The target is phosphopantetheine adenylyltransferase from Chloroflexota, an enzyme of coenzyme A biosynthesis.

Target sequence: MTVAMYPGRFDPATNGHLDIVTRAAAVFDQVIVAVAASSSSLFTTEERTDLFREAVKHLDNVSVITFSGLTVDAARAHGANALVRGLRAVTDFHVEFDMALMNRKMAGDIESVFMMTAAEHLFISATRIRELAGFGRDVKDLVPLAVNEALLKKFADRH

The starting minibinder, 93 residues long: GPGSPEDEAERLELQIKASREFLKYLYQAYKIVQAYEKGKSKGKSLEESKKLVRKRLKKYEKYAKEAEDLPQPEEVLDYMEGAMDYHRQFIAL

Folding the sequences together gives this model.
Amino acid sequence: MTVAMYPGRFDPATNGHLDIVTRAAAVFDQVIVAVAASSSSLFTTEERTDLFREAVKHLDNVSVITFSGLTVDAARAHGANALVRGLRAVTDFHVEFDMALMNRKMAGDIESVFMMTAAEHLFISATRIRELAGFGRDVKDLVPLAVNEALLKKFADRH
Amino acid sequence: GPGSPEDEAERLELQIKASREFLKYLYQAYKIVQAYEKGKSKGKSLEESKKLVRKRLKKYEKYAKEAEDLPQPEEVLDYMEGAMDYHRQFIAL
């Protein structure tokens, strides 16, 4: 049985993140989305977890959890034998590669798997989404429906 | 000026260096924690092990402070936060 963990902040989840989860769900028997607790985020950890759960409810083999601490510890605690990371830009690959090598040094029984998102999602990042939504731009085509609604509500309260 | 190919290459090199320094001190601290938890700390007390972990984290923090005007990718910052939390939990024992 193959179990992958897809860790990230997901603040918020984007259509690029959904693309990676969907691709991972087609390859692995189970996929665990692991939402990192963070002290500096637009959405609370609970909000990010709930939004991701809503976005992936149509995928029978995907679950969503929260974690803190080392990614490899979360993977072991949930029986994951692979860590999935998405790649969007070549400038991010070297740090992702170095982090994967560190994870291997700490947990040699967990393999790192990199997946490329579809070209139409290459320019989507959570940072860009937060920026656009903060300027009042509607990002409905870049994020899941519930995420777009949550962003509109979050920034409406800042008037 | 900012945005030239030379400036972007220099920024990337600094980002790589910063992340590798963090990973170096992270792994050094991780080994100290693992040695203690596995009973392989060669007689060091919990407090001695905590002190060694703090020393490694201070080296990273000093470097990060010097590079604070050089933003890291969000993925690197998330990884760092998780790793720091792991070591803070040990220090709090």

The site centers on a target helix bearing His94, Val95, Asp98, Met99, Met102 and Met106, with Leu70 and a basic group of Arg9, Arg88 and Arg130 nearby. The binder meets it with helices 1 and 3. Nothing here is measured; every structure and outcome is computed.

## Trial 1: Arg20 and Gly82

Do histidine in place of Arg20 and leucine in place of Gly82 help or hurt the binder? Prediction: they hurt badly.

In the parent sequence, Arg20 on helix 1 forms a salt bridge with target Asp98, while Gly82 on helix 3 grazes target Gly69 and Leu70. The variant cannot be placed reliably. Lost charge pairing or crowding by leucine could be responsible.

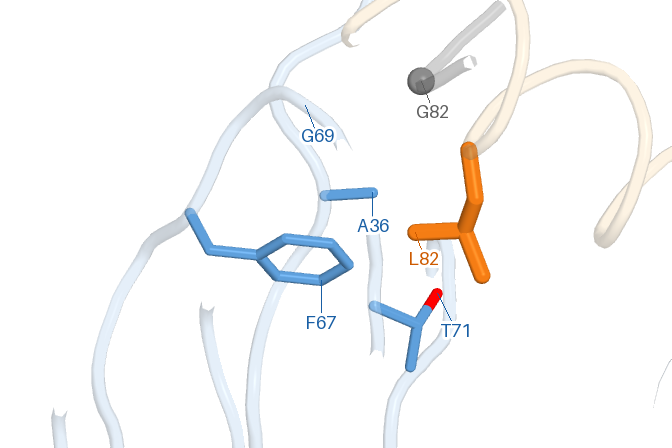
Leucine (orange) in place of Gly82 (gray), overlaid on the parent pose, with target Phe67, Gly69 and Thr71 in blue. Only one of the repeated predictions is pictured each time, with dashes for its possible hydrogen bonds; the discussion ignores those that don't recur across predictions.

## Trial 2: Tyr30

Claim: tryptophan in place of Tyr30 makes a better binder. Agree or disagree? Prediction: disagree; it binds far worse.

Tyr30, on helix 1, rests against target Leu70 and Met106 and hydrogen-bonds to the latter's backbone. No dependable pose emerges with tryptophan, whose larger ring lacks the hydroxyl and may not fit.

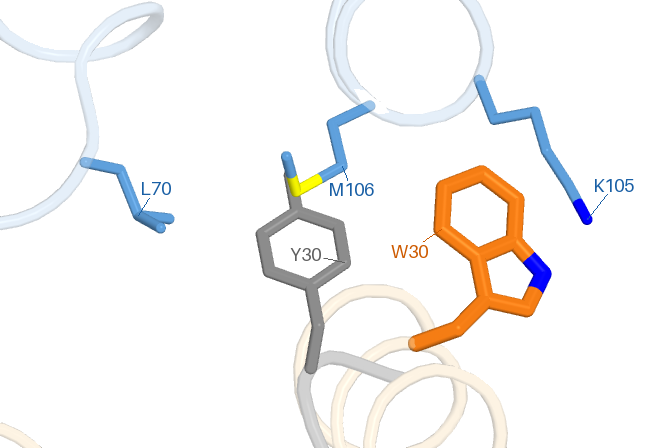
Tryptophan in place of Tyr30, overlaid on the parent pose beside target Leu70, Lys105 and Met106.

## Trial 3: Leu12

How would binding shift with histidine in place of Leu12? Prediction: it would probably strengthen.

Leucine on helix 1 simply leans on target His94. Histidine hydrogen-bonds to it and touches target Thr91, suggesting that this polar spot suits a polar partner. Binder Ser19 also meets target Val95. The substitution joins the parent sequence.

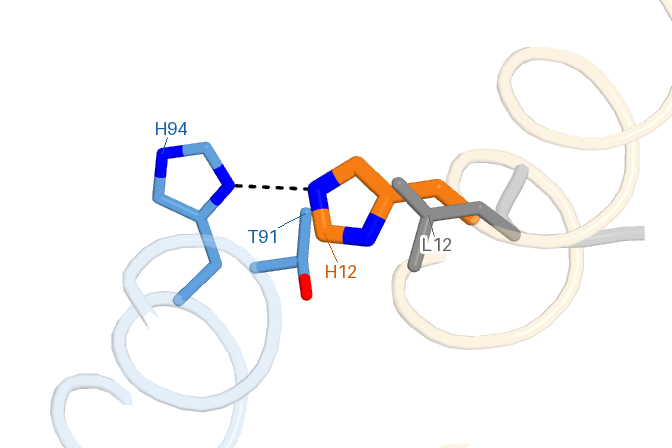
Histidine in place of Leu12, with target Thr91 and His94.

## Trial 4: Gln72

Does isoleucine in place of Gln72 make a tighter or a looser binder? Prediction: tighter.

This loop glutamine only brushes target Val95, and isoleucine makes no lasting contact, so the benefit may be indirect. Among other shifts, binder Pro73 moves from target Asp92 to Val95, and binder Glu74 gains a hydrogen bond to target Thr127. Isoleucine is kept.

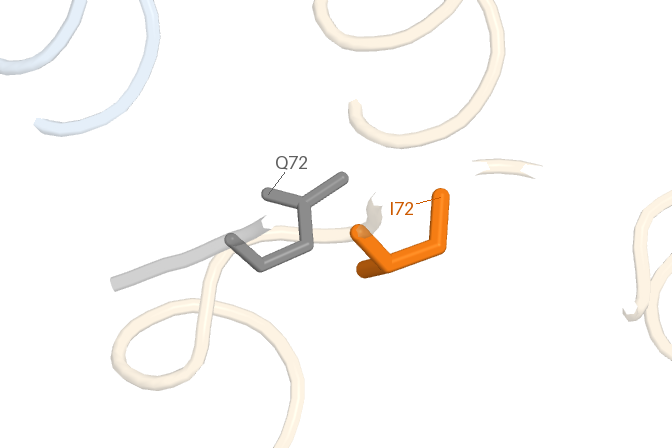
Isoleucine in place of Gln72, with the old binder overlaid on the new pose and no target residue nearby.

## Trial 5: Pro73

Is arginine in place of Pro73 an upgrade? Prediction: no, more of a sidegrade.

Arginine retains the loop's contact with target Val95 and adds a salt bridge to target Asp92. It also approaches target Arg88, whose like charge may cancel the gain. The parent sequence is unchanged.

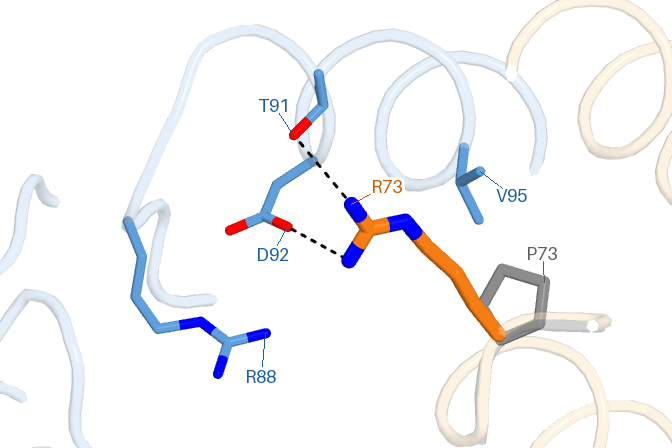
Arginine in place of Pro73, with target Arg88, Asp92 and Val95.

## Trial 6: Tyr30 and Tyr86

Do arginine in place of Tyr30 and histidine in place of Tyr86 make a poorer binder? Prediction: yes, far poorer.

Both tyrosines, from helices 1 and 3, cover target Leu70, and Tyr30 also reaches target Met106. More polar replacements may suit this greasy patch badly, but the variant's pose is uncertain and neither substitution can be singled out.

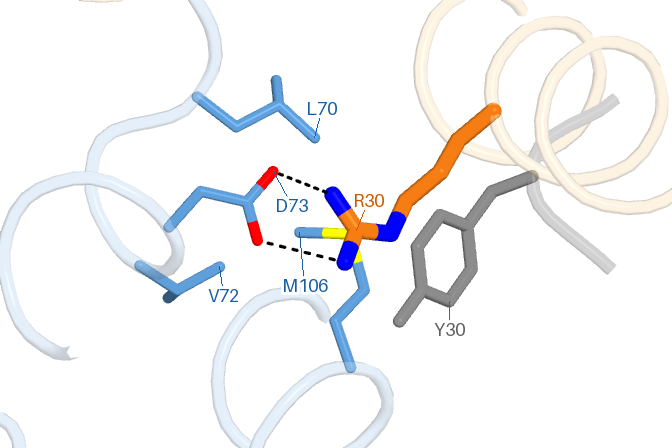
Arginine in place of Tyr30, with target Leu70, Asp73 and Met106.

## Trial 7: Ser19 and Tyr79

Do threonine in place of Ser19 and isoleucine in place of Tyr79 help or hurt? Prediction: they hurt greatly.

Tyr79, on helix 3, lies against target Met99 and Met102 and hydrogen-bonds to target Asn103. Isoleucine touches target Thr71, Arg85 and Met99 but cannot make that bond, a plausible cost. Threonine meets target Val95 more fully than serine, though its own effect is not isolated.

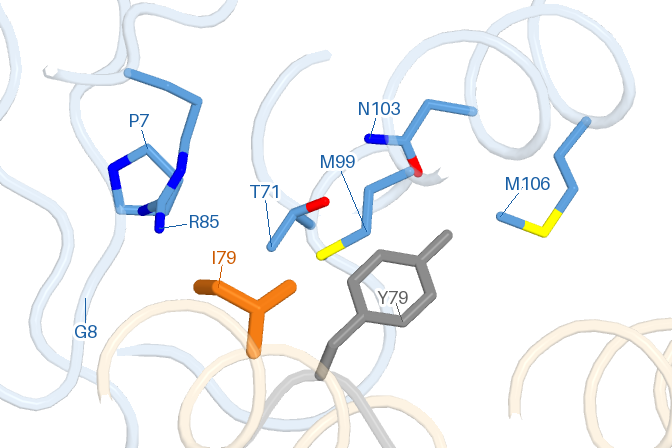
Isoleucine in place of Tyr79, with target Thr71, Arg85, Met99 and Asn103.

## Trial 8: Glu75 and Tyr79

Claim: leucine in place of Glu75 and serine in place of Tyr79 improve binding. Agree or disagree? Prediction: disagree; binding is much worse.

Leucine trades Glu75's salt bridge with target Arg88 for packing against target Pro7 and Arg85. Of the tyrosine's target partners, serine keeps only Met99. Binder Glu74 also loses its bridges to target Arg9 and Arg130, so helix 3 seems to lose much of its polar anchoring.

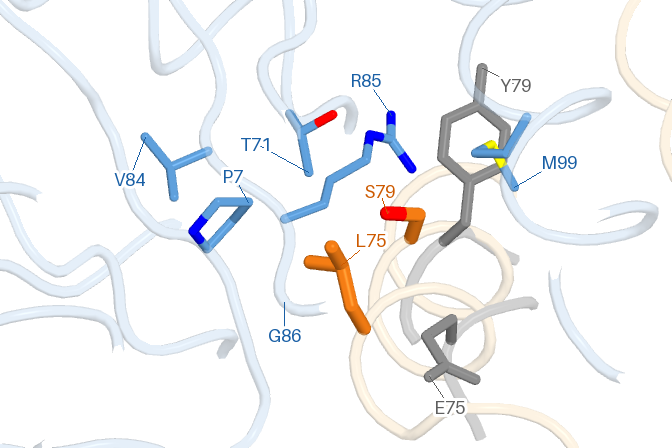
Leucine in place of Glu75 and serine in place of Tyr79, with the old binder overlaid on the new pose near target Pro7, Arg85 and Met99.

## Trial 9: Gly82

How would binding shift with asparagine in place of Gly82? Prediction: it would likely weaken.

Where glycine skims target Gly69 and Leu70, asparagine presses on target Phe67. Binder Glu81 stops packing against target Ser38, and binder Tyr79 leaves target Met102. Perhaps a side chain here unseats helix 3.

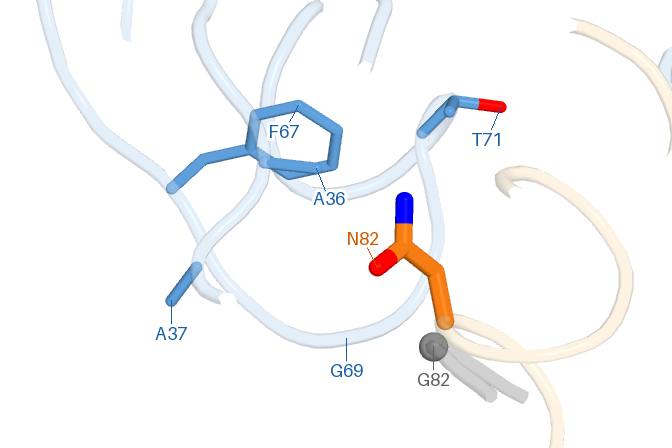
Asparagine in place of Gly82, with target Phe67, Gly69 and Thr71.

## Trial 10: Tyr60 and Leu93

With methionine in place of Tyr60 and glutamine in place of Leu93, is binding tighter or looser? Prediction: tighter.

Neither position, on helix 2 or at the chain's end, steadily touches the target before or after. Neighboring packing shifts, with binder Val76 reaching target Met99, but the contacts do not explain the gain. Both substitutions are carried forward.

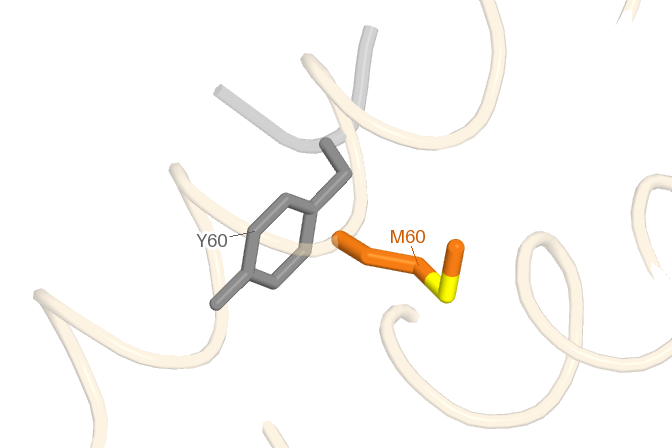
Methionine in place of Tyr60, with no target residue close enough to show.

## Trial 11: His87

Is phenylalanine in place of His87 an upgrade? Prediction: no, the two are about level.

Neither ring holds a target contact from this helix 3 position. Binder Leu26 picks up target Met102 and Met106 without evident benefit, and histidine stays.

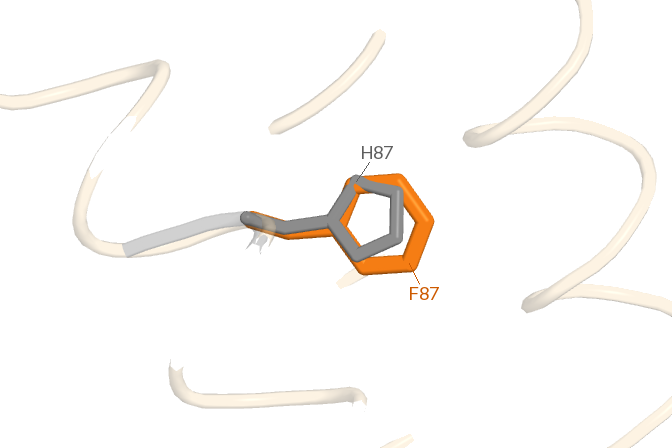
Phenylalanine in place of His87, with no target residue in range.

## Trial 12: Leu23 and Ala83

Do arginine in place of Leu23 and phenylalanine in place of Ala83 make a poorer binder? Prediction: yes, a much poorer one.

Arginine exchanges leucine's packing against target Asp98 and Met102 for a salt bridge to that aspartate. Where alanine scarcely reaches the target, phenylalanine engages its Leu70, Met102 and Met106. Yet the binder shifts, and its His12, Ile16 and Arg20 lose packing, suggesting that the added bulk displaces helix 1.

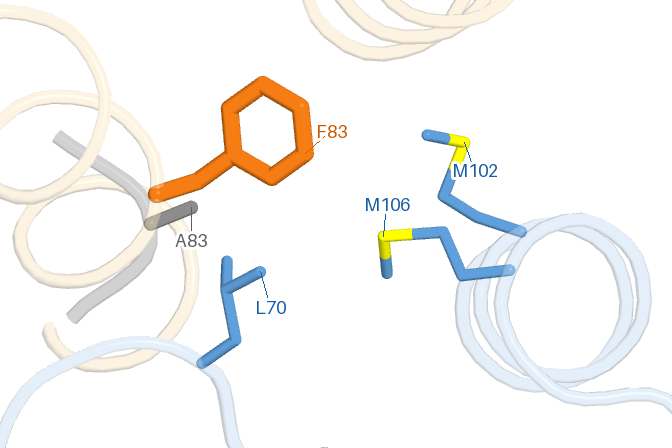
Phenylalanine in place of Ala83, with target Leu70, Met102 and Met106.

## Trial 13: Tyr27

Does arginine in place of Tyr27 help or hurt? Prediction: neither.

Both side chains reach from helix 1 to target Met102 and Lys105. Arginine's long stem may stand in for the ring, despite placing a positive charge near the lysine. Tyrosine remains.

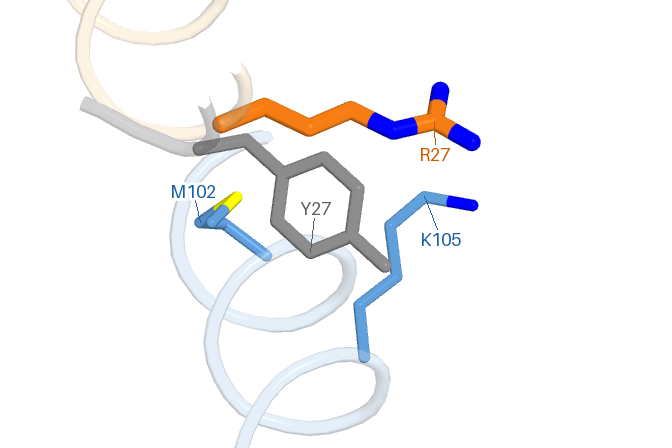
Arginine in place of Tyr27, with target Met102 and Lys105.

## Trial 14: Tyr30 and Tyr86

Claim: arginine in place of Tyr30 with glutamate in place of Tyr86 beats the parent sequence. Agree or disagree? Prediction: disagree; it binds far worse.

Charges replace both rings covering target Leu70, and no trustworthy pose results. Suspicion falls on binder Arg30, shared with trial 6, although it is not tested alone.

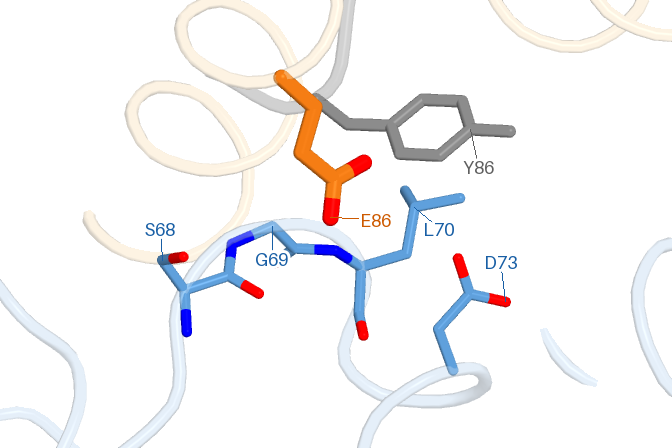
Glutamate in place of Tyr86, overlaid on the parent pose near target Gly69, Leu70 and Asp73.

## Trial 15: Glu74 and Tyr79

How would binding shift with phenylalanine in place of Glu74 and leucine in place of Tyr79? Prediction: it would likely weaken sharply.

Glu74 pairs with target Arg9 and Arg130 and hydrogen-bonds to target Thr127; phenylalanine merely touches target Ser125. Leucine keeps target Met99 but loses Asn103. The pose shifts and binder Asp78 loses its bridge to target Arg9, so hydrophobic packing seems a poor replacement for this polar network.

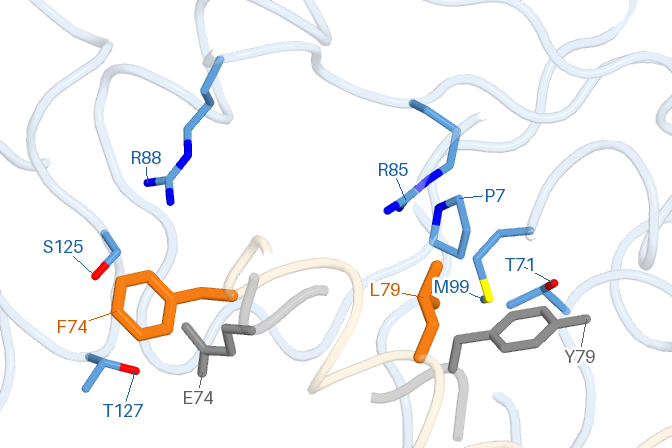
Phenylalanine in place of Glu74 and leucine in place of Tyr79, with target Arg85, Met99, Ser125 and Thr127.

## Trial 16: Tyr86

Does serine in place of Tyr86 give a tighter or a looser binder? Prediction: neither; affinity roughly matches the parent sequence.

Serine touches target Gly69 instead of Leu70. Binder Leu26 takes up that leucine, and binder Tyr30 hydrogen-bonds to target Arg76, possibly compensating. Serine is not adopted, but its tolerance casts further suspicion on binder Arg30 in trials 6 and 14.

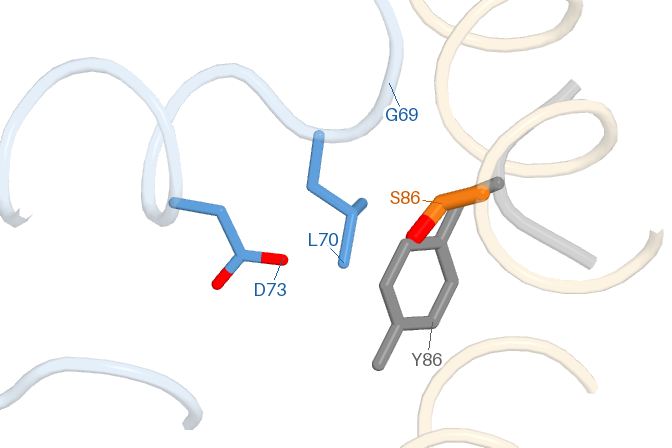
Serine in place of Tyr86, with target Gly69, Leu70 and Asp73.

## Trial 17: Glu48 and Pro73

Is aspartate in place of Glu48, with arginine in place of Pro73, an upgrade? Prediction: yes, an upgrade.

Proline only rests against target Asp92. Arginine forms salt bridges with target Asp92 and Glu96 and hydrogen-bonds to the backbone of target Gly86, though target Arg88 remains close. Binder position 48, on helix 2, has no stable contact either way. Since arginine alone is neutral in trial 5, the gain may depend on Asp48 or the intervening substitutions. Both changes are kept.

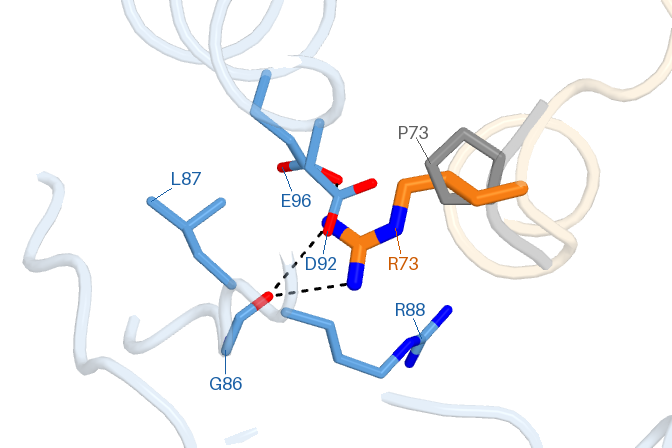
Arginine in place of Pro73, with target Gly86, Arg88, Asp92 and Glu96.

## What the target wants

The best design comes from trial 17, carries His12, Asp48, Met60, Ile72, Arg73 and Gln93, and is predicted to bind far better than the start: GPGSPEDEAERHELQIKASREFLKYLYQAYKIVQAYEKGKSKGKSLEDSKKLVRKRLKKMEKYAKEAEDLPIREEVLDYMEGAMDYHRQFIAQ

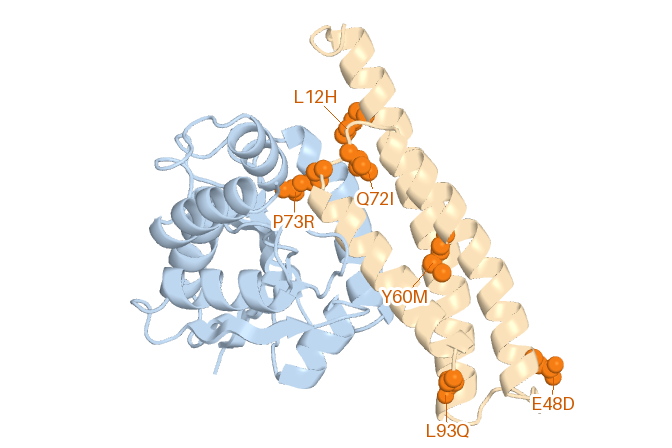
The final complex, with the target pale blue, the binder pale orange and substituted side chains as orange spheres.

On binder helix 1, the predictions favor histidine at 12 near target Thr91 and His94, and tyrosine at 30 over target Leu70 and Met106. They support keeping binder Arg20 and Leu23 by target Asp98, though these are changed only in paired substitutions.

On helix 3, they favor acidic side chains at 74, 75 and 78 facing the target's arginines, Tyr79 reaching target Met99 and Asn103, and small residues at 82 and probably 83. In the preceding loop, they favor Ile72 and, in the final background, Arg73 facing target Asp92 and Glu96.

Binder positions 27, 86 and 87 tolerate some change. The predictions argue against replacing Tyr30 or Tyr79, swapping the acidic anchors for hydrophobic residues, or adding bulk where helix 3 passes target Gly69.